# Shaping a nanobody against a Cry22Aa Ig-like domain protein

The target was a pesticidal crystal protein Cry22Aa Ig-like domain-containing protein from Bacteroidota, possibly a single domain of it: MKNVKYLLLTLMAVTLLISACKKDDNADKAKPFIEVLGYDPVYTALGLPYIDAGALAWDITATGDTVDITSRLVTQNNVDTQVAGTYEVTYNVTDEAGNAADERKRQVKVVIGK

The starting binder was a 125-residue nanobody: EVQLVESGGGLVQPGGSLRLSCAASGFTFRFYVMSWVRQAPGKGLEWVATINPQGNEIYYVDSVKGRFTISRDNAKKSLYLQMNSLRAEDTAVYYCARPDNPYGGVTIDYYFQHRGQGTLVTVSS

Here is the predicted structure of the unmutated complex.
């Protein structure tokens, strides 16, 4: 029965490859996206509060519909309006299935007024 | 072209309330940070309050904290300022503003250059 043993191993390997390909294709097609709001770059005055315009996050369903997943958005904002300079605000989102969007960024320039 | 039209100003006694409204057009209102600014007689422009596009980040100048509430309705493209416990020092022309993205010029006047004609609030006995 040596030939049956090798045939069964070959079938298992093909099954695993098909599953891996389907998983990879679905992950790529389900990738969420981020829409940055307001200006980029944005300039603000030294000493005024900076309020980031933020971003929206969207997922794409299997049927092609978009779903608002902005509640899952992670924003990193270390802007210090007391220190003139260039800052970077970053936005990331991962949908419930674990697919990550491409990171989006905004440059914030804290400048001294005329 | 950005257009902002303020309304709701008037004469009110100290301790009174007013609600200001602003109608926005000519830009995608829901994408932008919006502010209220004011100019008292004989004084420069003063920032009052700012609200982010989603309405979940809000800042006030210290002198109005606890008395004023900024809000927005993105579907109606409208910005609001509820003013309670008004004081004589609140007397000013109030402007709805979309903060600008200045190139090297960041004075308060320039930063808030996109503003309406204003609505007058007079707090007087």
């Amino acid at each position: 029965m040596k030939n049956v043993k090798y045939l069964l191993l070959t079938l298992m390997a093909v099954t695993l490859l098909i599953s891996a390909c389907k998983k990879d294709d679905n992950a790529d097609k389900a990738k969420p996206f981020i829409e940055v709001l307001g200006y980029d770059p944005v300039y603000t005055a030294l000493g005024l509060p900076y309020i980031d315009a933020g971003a929206l996050a969207w997922d794409i369903t299997a049927t092609g519909d978009t779903v608002d997943i902005t509640s899952r958005l992670v924003t990193q904002n270390n802007v210090d309006t007391q220190v003139a300079g260039t800052y970077e605000v970053t936005y990331n989102v991962t949908d419930e299935a674990g697919n990550a969007a491409d990171e989006r960024k905004r440059q914030v320039k804290v400048v001294i007024g005329k | 072209e950005v257009q902002l039209v303020e309304s709701g100003g008037g004469l009110v006694q100290p301790g009174g309330s007013l609600r200001l409204s602003c109608a926005a057009s000519g830009f995608t209102f829901r994408f932008y940070v919006m502010s209220w600014v004011r100019q008292a007689p004989g004084k420069g422009l003063e920032w009052v309050a700012t609200i982010n596009p989603q309405g979940n980040e809000i800042y006030y100048v210290d002198s109005v904290k606890g008395r004023f509430t900024i809000s927005r309705d993105n579907a109606k493209k409208s910005l609001y300022l509820q003013m309670n416990s008004l004081r004589a020092e609140d007397t000013a022309v109030y402007y709805c503003a979309r903060p600008d993205n200045p190139y090297g010029g960041v004075t308060i006047d320039y930063y808030f250059q996109h503003r309406g004609q204003g609505t007058l609030v007079t707090v007087s006995s």

The site lay mostly on target residues L37 to A53, where two loops flanked a short strand. The nanobody's first binding loop, CDR1, met target L37, G38 and Y39. CDR2 covered target P49, I51 and A53, while CDR3 reached the strand around target Y43. Numbering runs sequentially along each chain, and residues belong to the binder unless labelled as the target's.

All structures and binding effects described here were predicted by computation, and none was measured. Each mutant was made from, and compared with, the best design so far, called the incumbent.

## CDR3 at the target strand, with CDR1 and CDR2 alongside

The first mutant was P53K+N101Y. P53 had rested against target L37 and A53, while N101 had touched target Y39 and V42 and hydrogen-bonded to the backbone of target P41 and Y43. The mutant was far inferior by the score. It could not be placed reliably on the target, so crowding by either larger side chain was only a possible explanation.

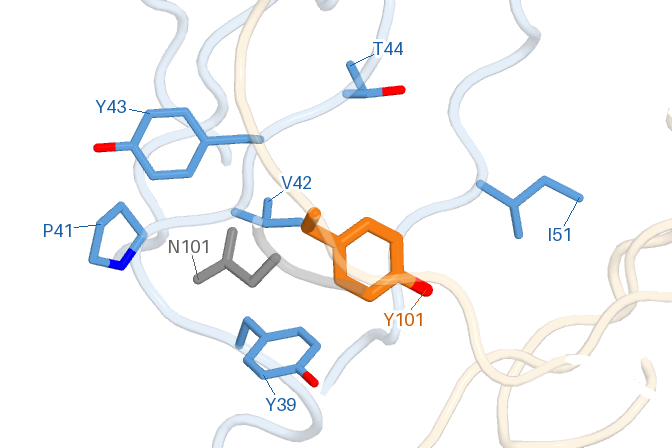
N101Y laid onto the earlier pose, with the old side chain gray, the new one orange and target residues, including Y39, V42 and Y43, blue. These views use one predicted model apiece and draw its polar contacts as dashes; the description keeps to bonds found in a majority of the models.

Y103F+G104V altered a tyrosine that lay against target Y43 and a glycine with no lasting contact. The modelled interaction got weaker. F103 only grazed target Y43, and V104 found no partner. Losing the hydroxyl or stiffening the neighbouring backbone may have displaced the ring.

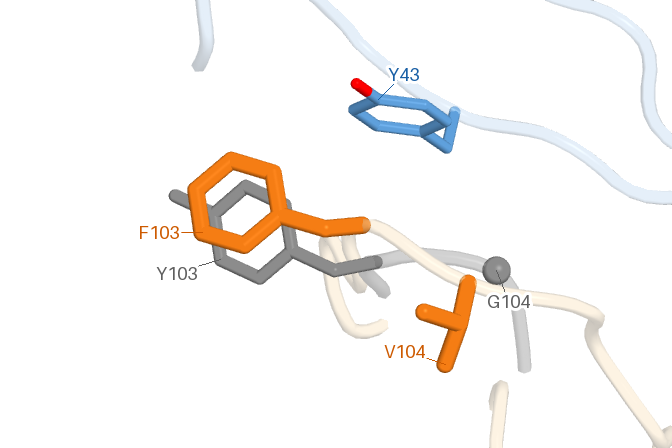
Y103F+G104V beside target Y43.

In CDR1, F31M+Y32K replaced two aromatics. F31 had touched target L37 and shared a backbone hydrogen bond with target G38, and Y32 had covered target G38 and Y39. The pair was predicted to diminish binding. M31 kept both interactions and Q54 gained target L56, but K32 retained only target Y39. A flexible lysine probably covered the exposed glycine backbone less well than a flat ring.

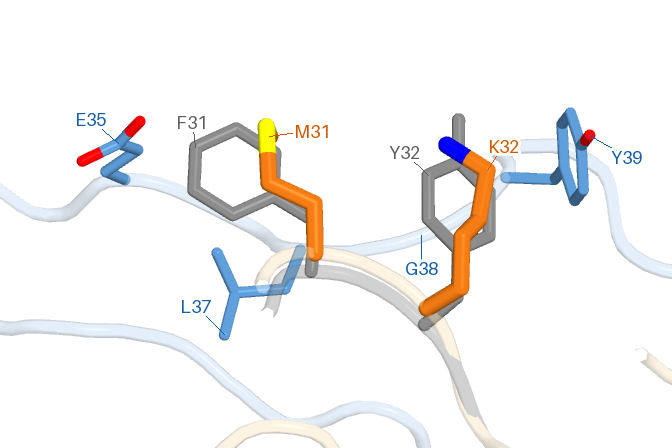
F31M+Y32K with target E35, L37, G38 and Y39.

P53Y+N101Y put tyrosines in place of the proline beside target L37 and A53 and the asparagine bonded to target P41 and Y43. The modelled interaction became much weaker. No trustworthy pose emerged, so there were no contacts to explain why, although the rings may have been too bulky.

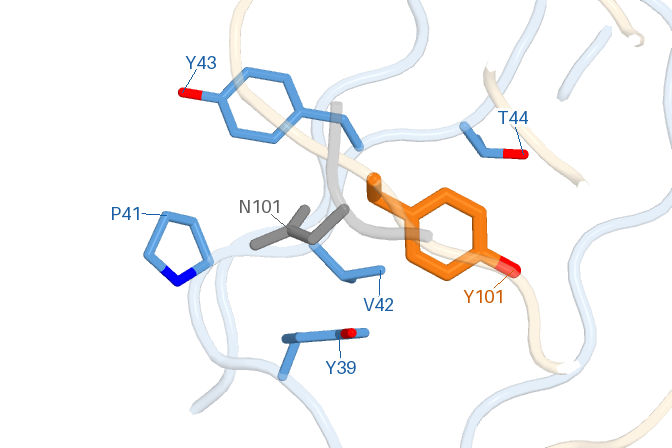
N101Y laid onto the earlier pose, near target Y39 and P41 to T44.

## The base and tip of CDR3, and the neighbouring loops

R98G+Q113D changed both ends of CDR3. R98 had hydrogen-bonded to target Y39, whereas Q113 had no regular partner. This mutant was superior by the score and became the incumbent, carrying both replacements forward. Neither new residue held a target contact, but the pose shifted, bringing P99 onto target Y39 and taking Y111 off target L48. The benefit was probably indirect, through a resettling of the loop, and could not be assigned to either replacement.

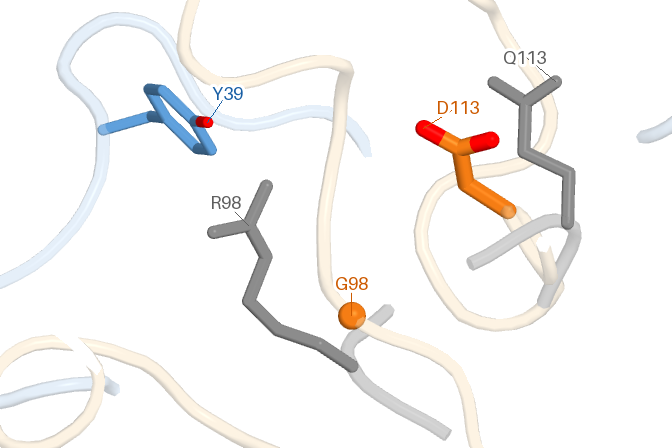
R98G+Q113D with target Y39.

P53I+D109W replaced the proline against target L37 and A53 and an aspartate that now met target K114. It was predicted to diminish binding greatly. In a shifted pose, I53 only brushed the proline's partners, W109 had none, and P99 and P102 both left target Y39. Poor fit at position 53 or the loss of an attraction between opposite charges could have contributed.

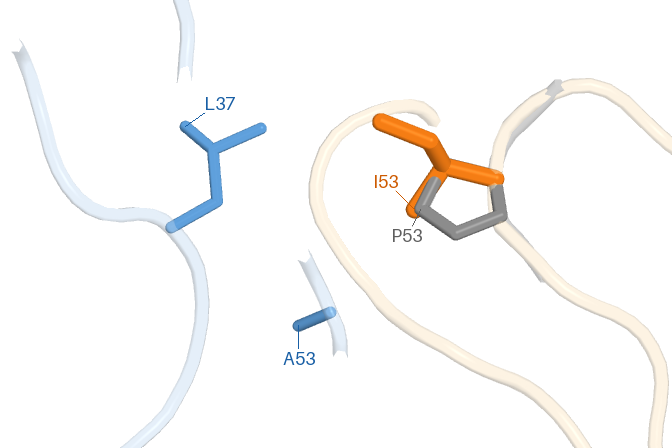
P53I at target L37 and A53, with the old binder laid onto the new pose.

Next came P102W+Y110L, where P102 had leaned on target Y39 and Y110 had skimmed target Y43. The pair was predicted to boost binding, and both replacements entered the incumbent. L110 made no persistent contact, but W102 spread across target Y43, T44 and V111. As the pose moved, N101 gained packing and a backbone-to-backbone hydrogen bond with target Y43, while V33 lost target I51 and W47 lost target P49. The broad indole plausibly anchored CDR3 along the strand, though its effect was not separated from that of Y110L.

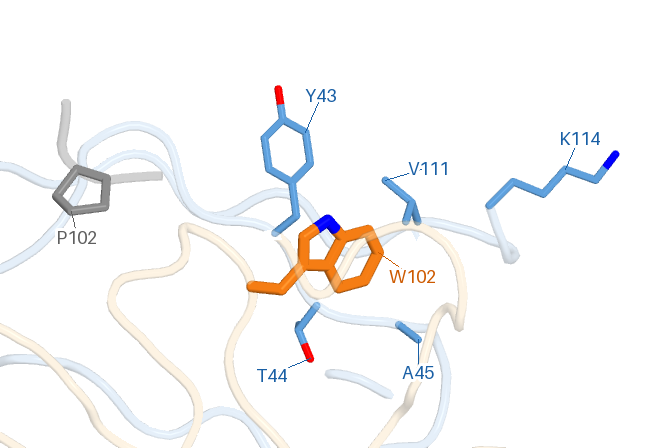
P102W near target Y43, T44 and V111, with the old binder laid onto the new pose.

N101L+G104V exchanged the asparagine, now against target Y39 and Y43, and the still unengaged glycine. By the score, the result was far inferior. L101 lost its hold on the target, although V104 grazed target Y43, W47 regained target P49 and V106 met target V111. Leucine has the same backbone groups as asparagine, so the missing hydrogen bond suggested that the loop no longer lined up with the strand.

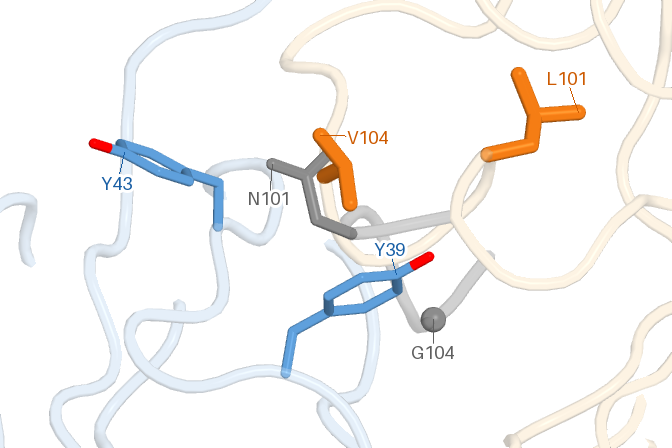
N101L+G104V with target Y39 and Y43, the old binder overlaid on the new pose.

In N101F+G105L, the same asparagine was replaced along with a glycine that lightly touched target L48. The modelled interaction weakened sharply. Neither new residue kept a contact, and the binder shifted, with V33 reaching target I51 and D100 reaching target Y39. Added hydrophobic bulk apparently could not be accommodated in the loop's previous arrangement.

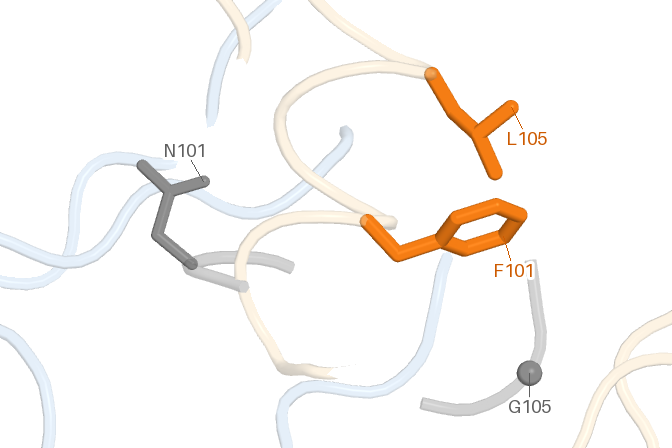
N101F+G105L, the old binder overlaid on the new pose, with no target residue drawn.

## The target's L37–A53 patch and adjoining surfaces

F31V+P53T changed two residues that shared target L37, with F31 also bonded to target G38 and P53 touching target A53. The mutant proved inferior by the score. Yet those contacts all survived, T53 added a hydrogen bond to the backbone of target A53, and W47 gained target L48. The contacts did not explain the loss, though less aromatic surface or a looser CDR2 might have mattered.

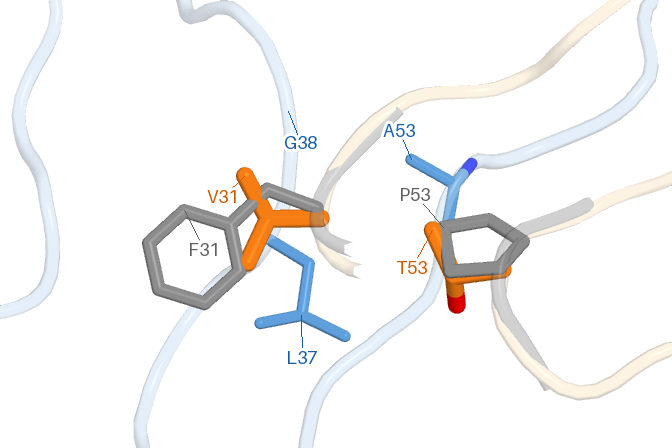
F31V+P53T with target L37, G38 and A53, the old binder overlaid on the new pose.

N101T+Y103L involved two residues whose backbones hydrogen-bonded to that of target Y43. Y103 also lay against target V42 and Y50 and made a backbone hydrogen bond to target T44. These replacements were predicted to diminish binding severely. T101 kept only target Y39, and L103 disengaged. The likely cost was the lost pairing with the strand, which either replacement could have disturbed.

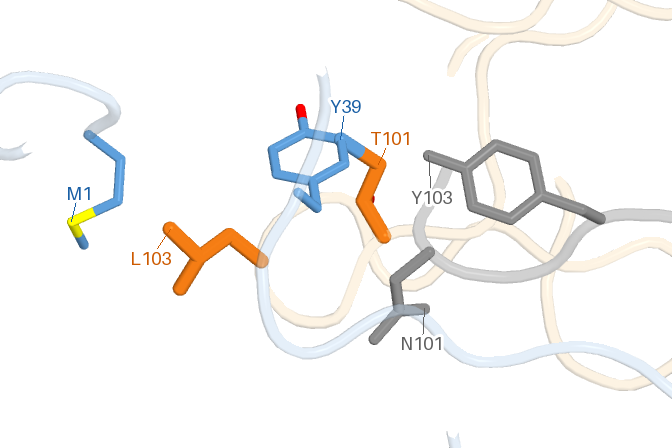
N101T+Y103L with target M1 and Y39, the old binder overlaid on the new pose.

Within CDR2, N52S+P53K replaced an asparagine at the fringe of target I51 and D52, plus the proline on target L37 and A53. The modelled interaction got far weaker, and the binder's placement became uncertain. Because N101 was intact this time, changes in CDR2 were enough to do the damage. A long, charged lysine probably suited the small nonpolar patch poorly, although N52S could have shared the blame.

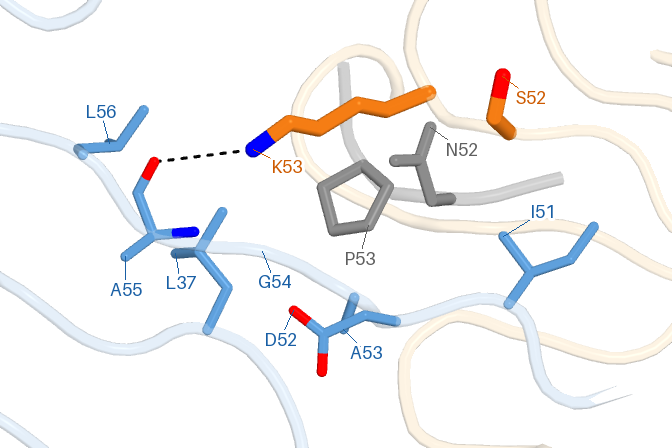
N52S+P53K near target L37 and I51 to L56.

## CDR2 and CDR1 along the target loops

Q54R+E57T altered a glutamine loosely touching target A55, L56 and T70, and a glutamate resting on target I51. The score was essentially unchanged, and the incumbent stayed. R54 settled against target L56 and T70, while T57 kept target I51. This edge seemed tolerant of changes in charge, perhaps because the side-chain tips remained in water.

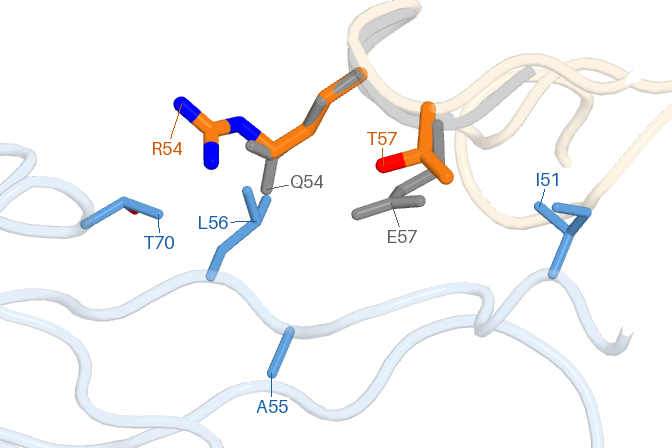
Q54R+E57T with target I51, A55, L56 and T70.

Y32F+Y59F removed the hydroxyls from two rings, the first over target G38 and Y39 and the second over target P49 and I51. Predicted binding stayed about level, and neither replacement was kept. Both phenylalanines preserved the contacts, suggesting that the rings did most of the work.

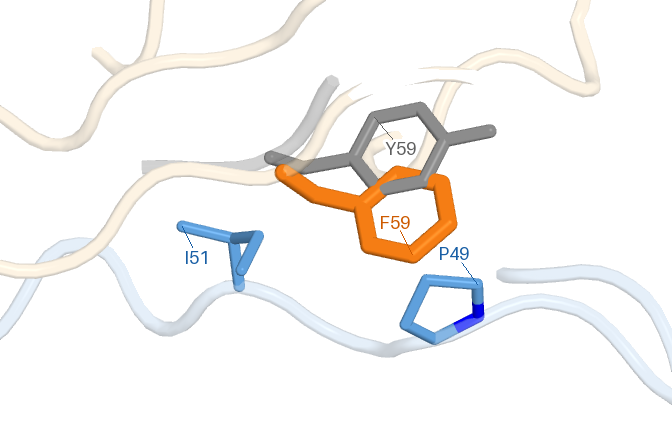
Y59F beside target P49 and I51.

Y32V+N101M replaced the ring on target G38 and Y39 together with the asparagine on target Y39 and Y43. This mutant was greatly inferior by the score. V32 kept only target Y39, M101 had no stable partner, and in the shifted pose Y59 lost target P49 while V33 gained target I51. Reduced coverage by CDR1 may have compounded the loss of the hydrogen bond at position 101.

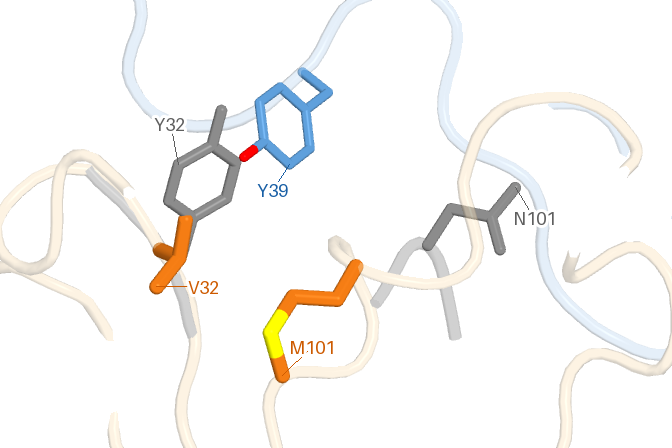
Y32V+N101M with target Y39, the old binder overlaid on the new pose.

Y32W+Y59F revisited the tyrosines covering target G38 and Y39 and target P49 and I51. Here the modelled interaction weakened. Both new rings kept those partners, but P99 lost target Y39. Since this mutant differed from Y32F+Y59F only at position 32, the comparison implicated tryptophan, whose larger ring may have crowded the packing around target Y39.

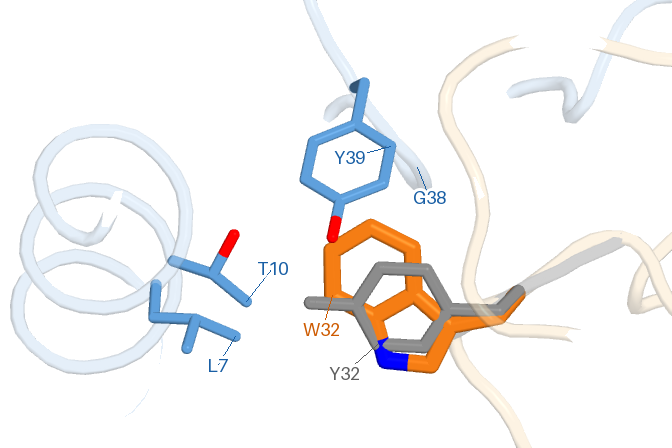
Y32W with target L7, T10, G38 and Y39, the old binder overlaid on the new pose.

## The CDR3 tip around target Y43

V33P+W102P changed a valine touching target A53 and restored proline where tryptophan spanned target Y43, T44 and V111. It was predicted to diminish binding by a wide margin. P33 still met target A53, but P102 held no contact, and N101 lost both target Y39 and its hydrogen bond to target Y43. This fitted the idea that W102 steadied its neighbour, although an effect of V33P could not be excluded.

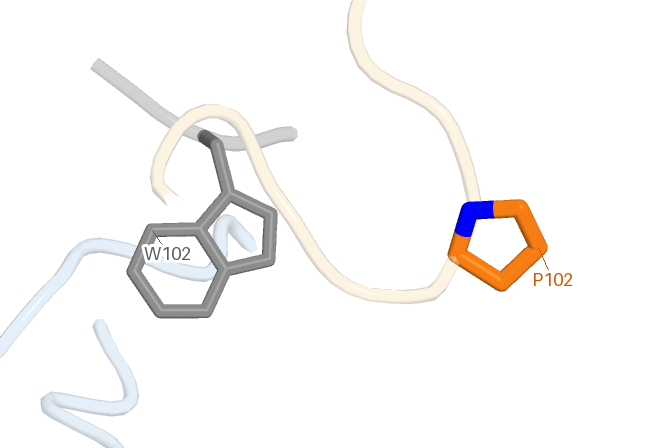
W102P, the old binder overlaid on the new pose, with no target residue drawn.

I58W+N101S replaced an isoleucine just reaching target I51 and the asparagine engaged with target Y39 and Y43. The mutant was inferior by the score. W58 remained marginal and S101 only brushed target Y43, while the pose moved, W47 gained target P49 and P99 lost target Y39. The setback was milder than in the other mutants at position 101, possibly because small, polar serine fitted the space without supplying asparagine's packing.

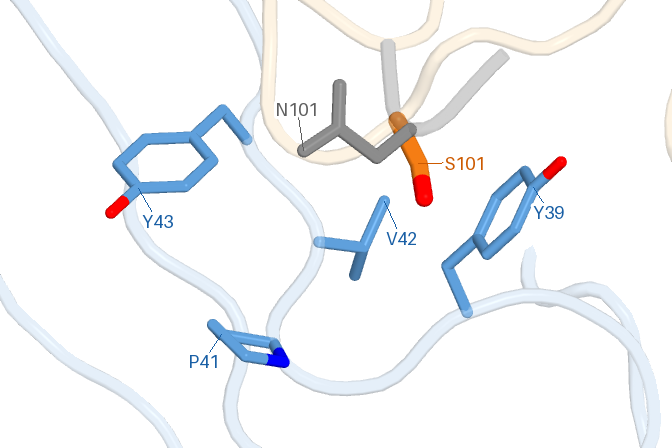
N101S among target Y39, P41, V42 and Y43.

N101Y+W102P changed adjacent residues that together contacted target Y39, Y43, T44 and V111. The modelled interaction was much weaker. Neither new residue stayed in contact, and the binder shifted so that V106 met target Y43. That contact presumably could not make up for the missing indole and hydrogen bond.

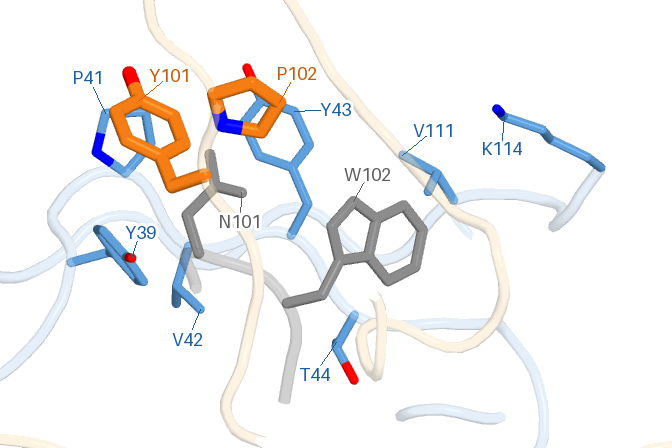
N101Y+W102P near target Y39, Y43, T44 and V111.

## The whole interface

The best design overall carried R98G+P102W+Y110L+Q113D: EVQLVESGGGLVQPGGSLRLSCAASGFTFRFYVMSWVRQAPGKGLEWVATINPQGNEIYYVDSVKGRFTISRDNAKKSLYLQMNSLRAEDTAVYYCAGPDNWYGGVTIDLYFDHRGQGTLVTVSS

It was far superior to the starting nanobody by the score, and its interface was predicted with moderate confidence.

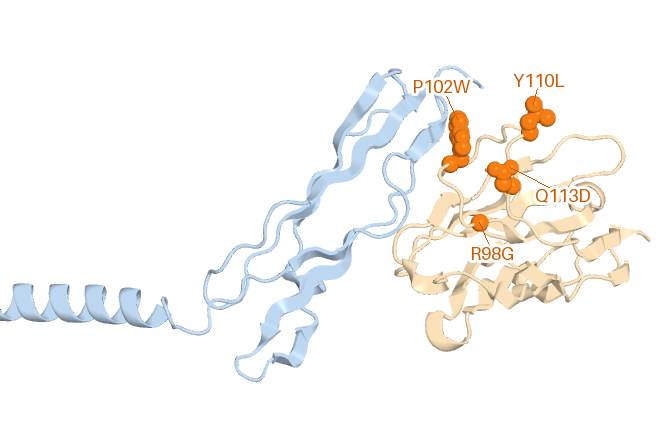
The final complex, with the target pale blue, the binder pale orange and side chains that differ from the start as orange spheres.

The predictions favoured a CDR3 lying along the target strand, with asparagine at 101 and tyrosine at 103 pairing their backbones with target Y43, and tryptophan at 102 covering target Y43, T44 and V111. Glycine at 98 with aspartate at 113 appeared to help indirectly, and leucine at 110 accompanied the tryptophan. On the target loops, the predictions favoured retaining F31 and a compact P53 around target L37, with tyrosine or phenylalanine at 32 over target G38 and Y39 and at 59 over target P49 and I51. Positions 54 and 57 looked more permissive.

They disfavoured every mutant that replaced P53, N101 or Y103, as well as those with lysine, valine or tryptophan at 32, a return to proline at 102, or branched hydrophobic residues in place of G104 or G105. Because replacements came in pairs, most of these preferences remained inferences. Above all, the predictions favoured adding nonpolar surface only where it left the backbone pairing with target Y43 intact.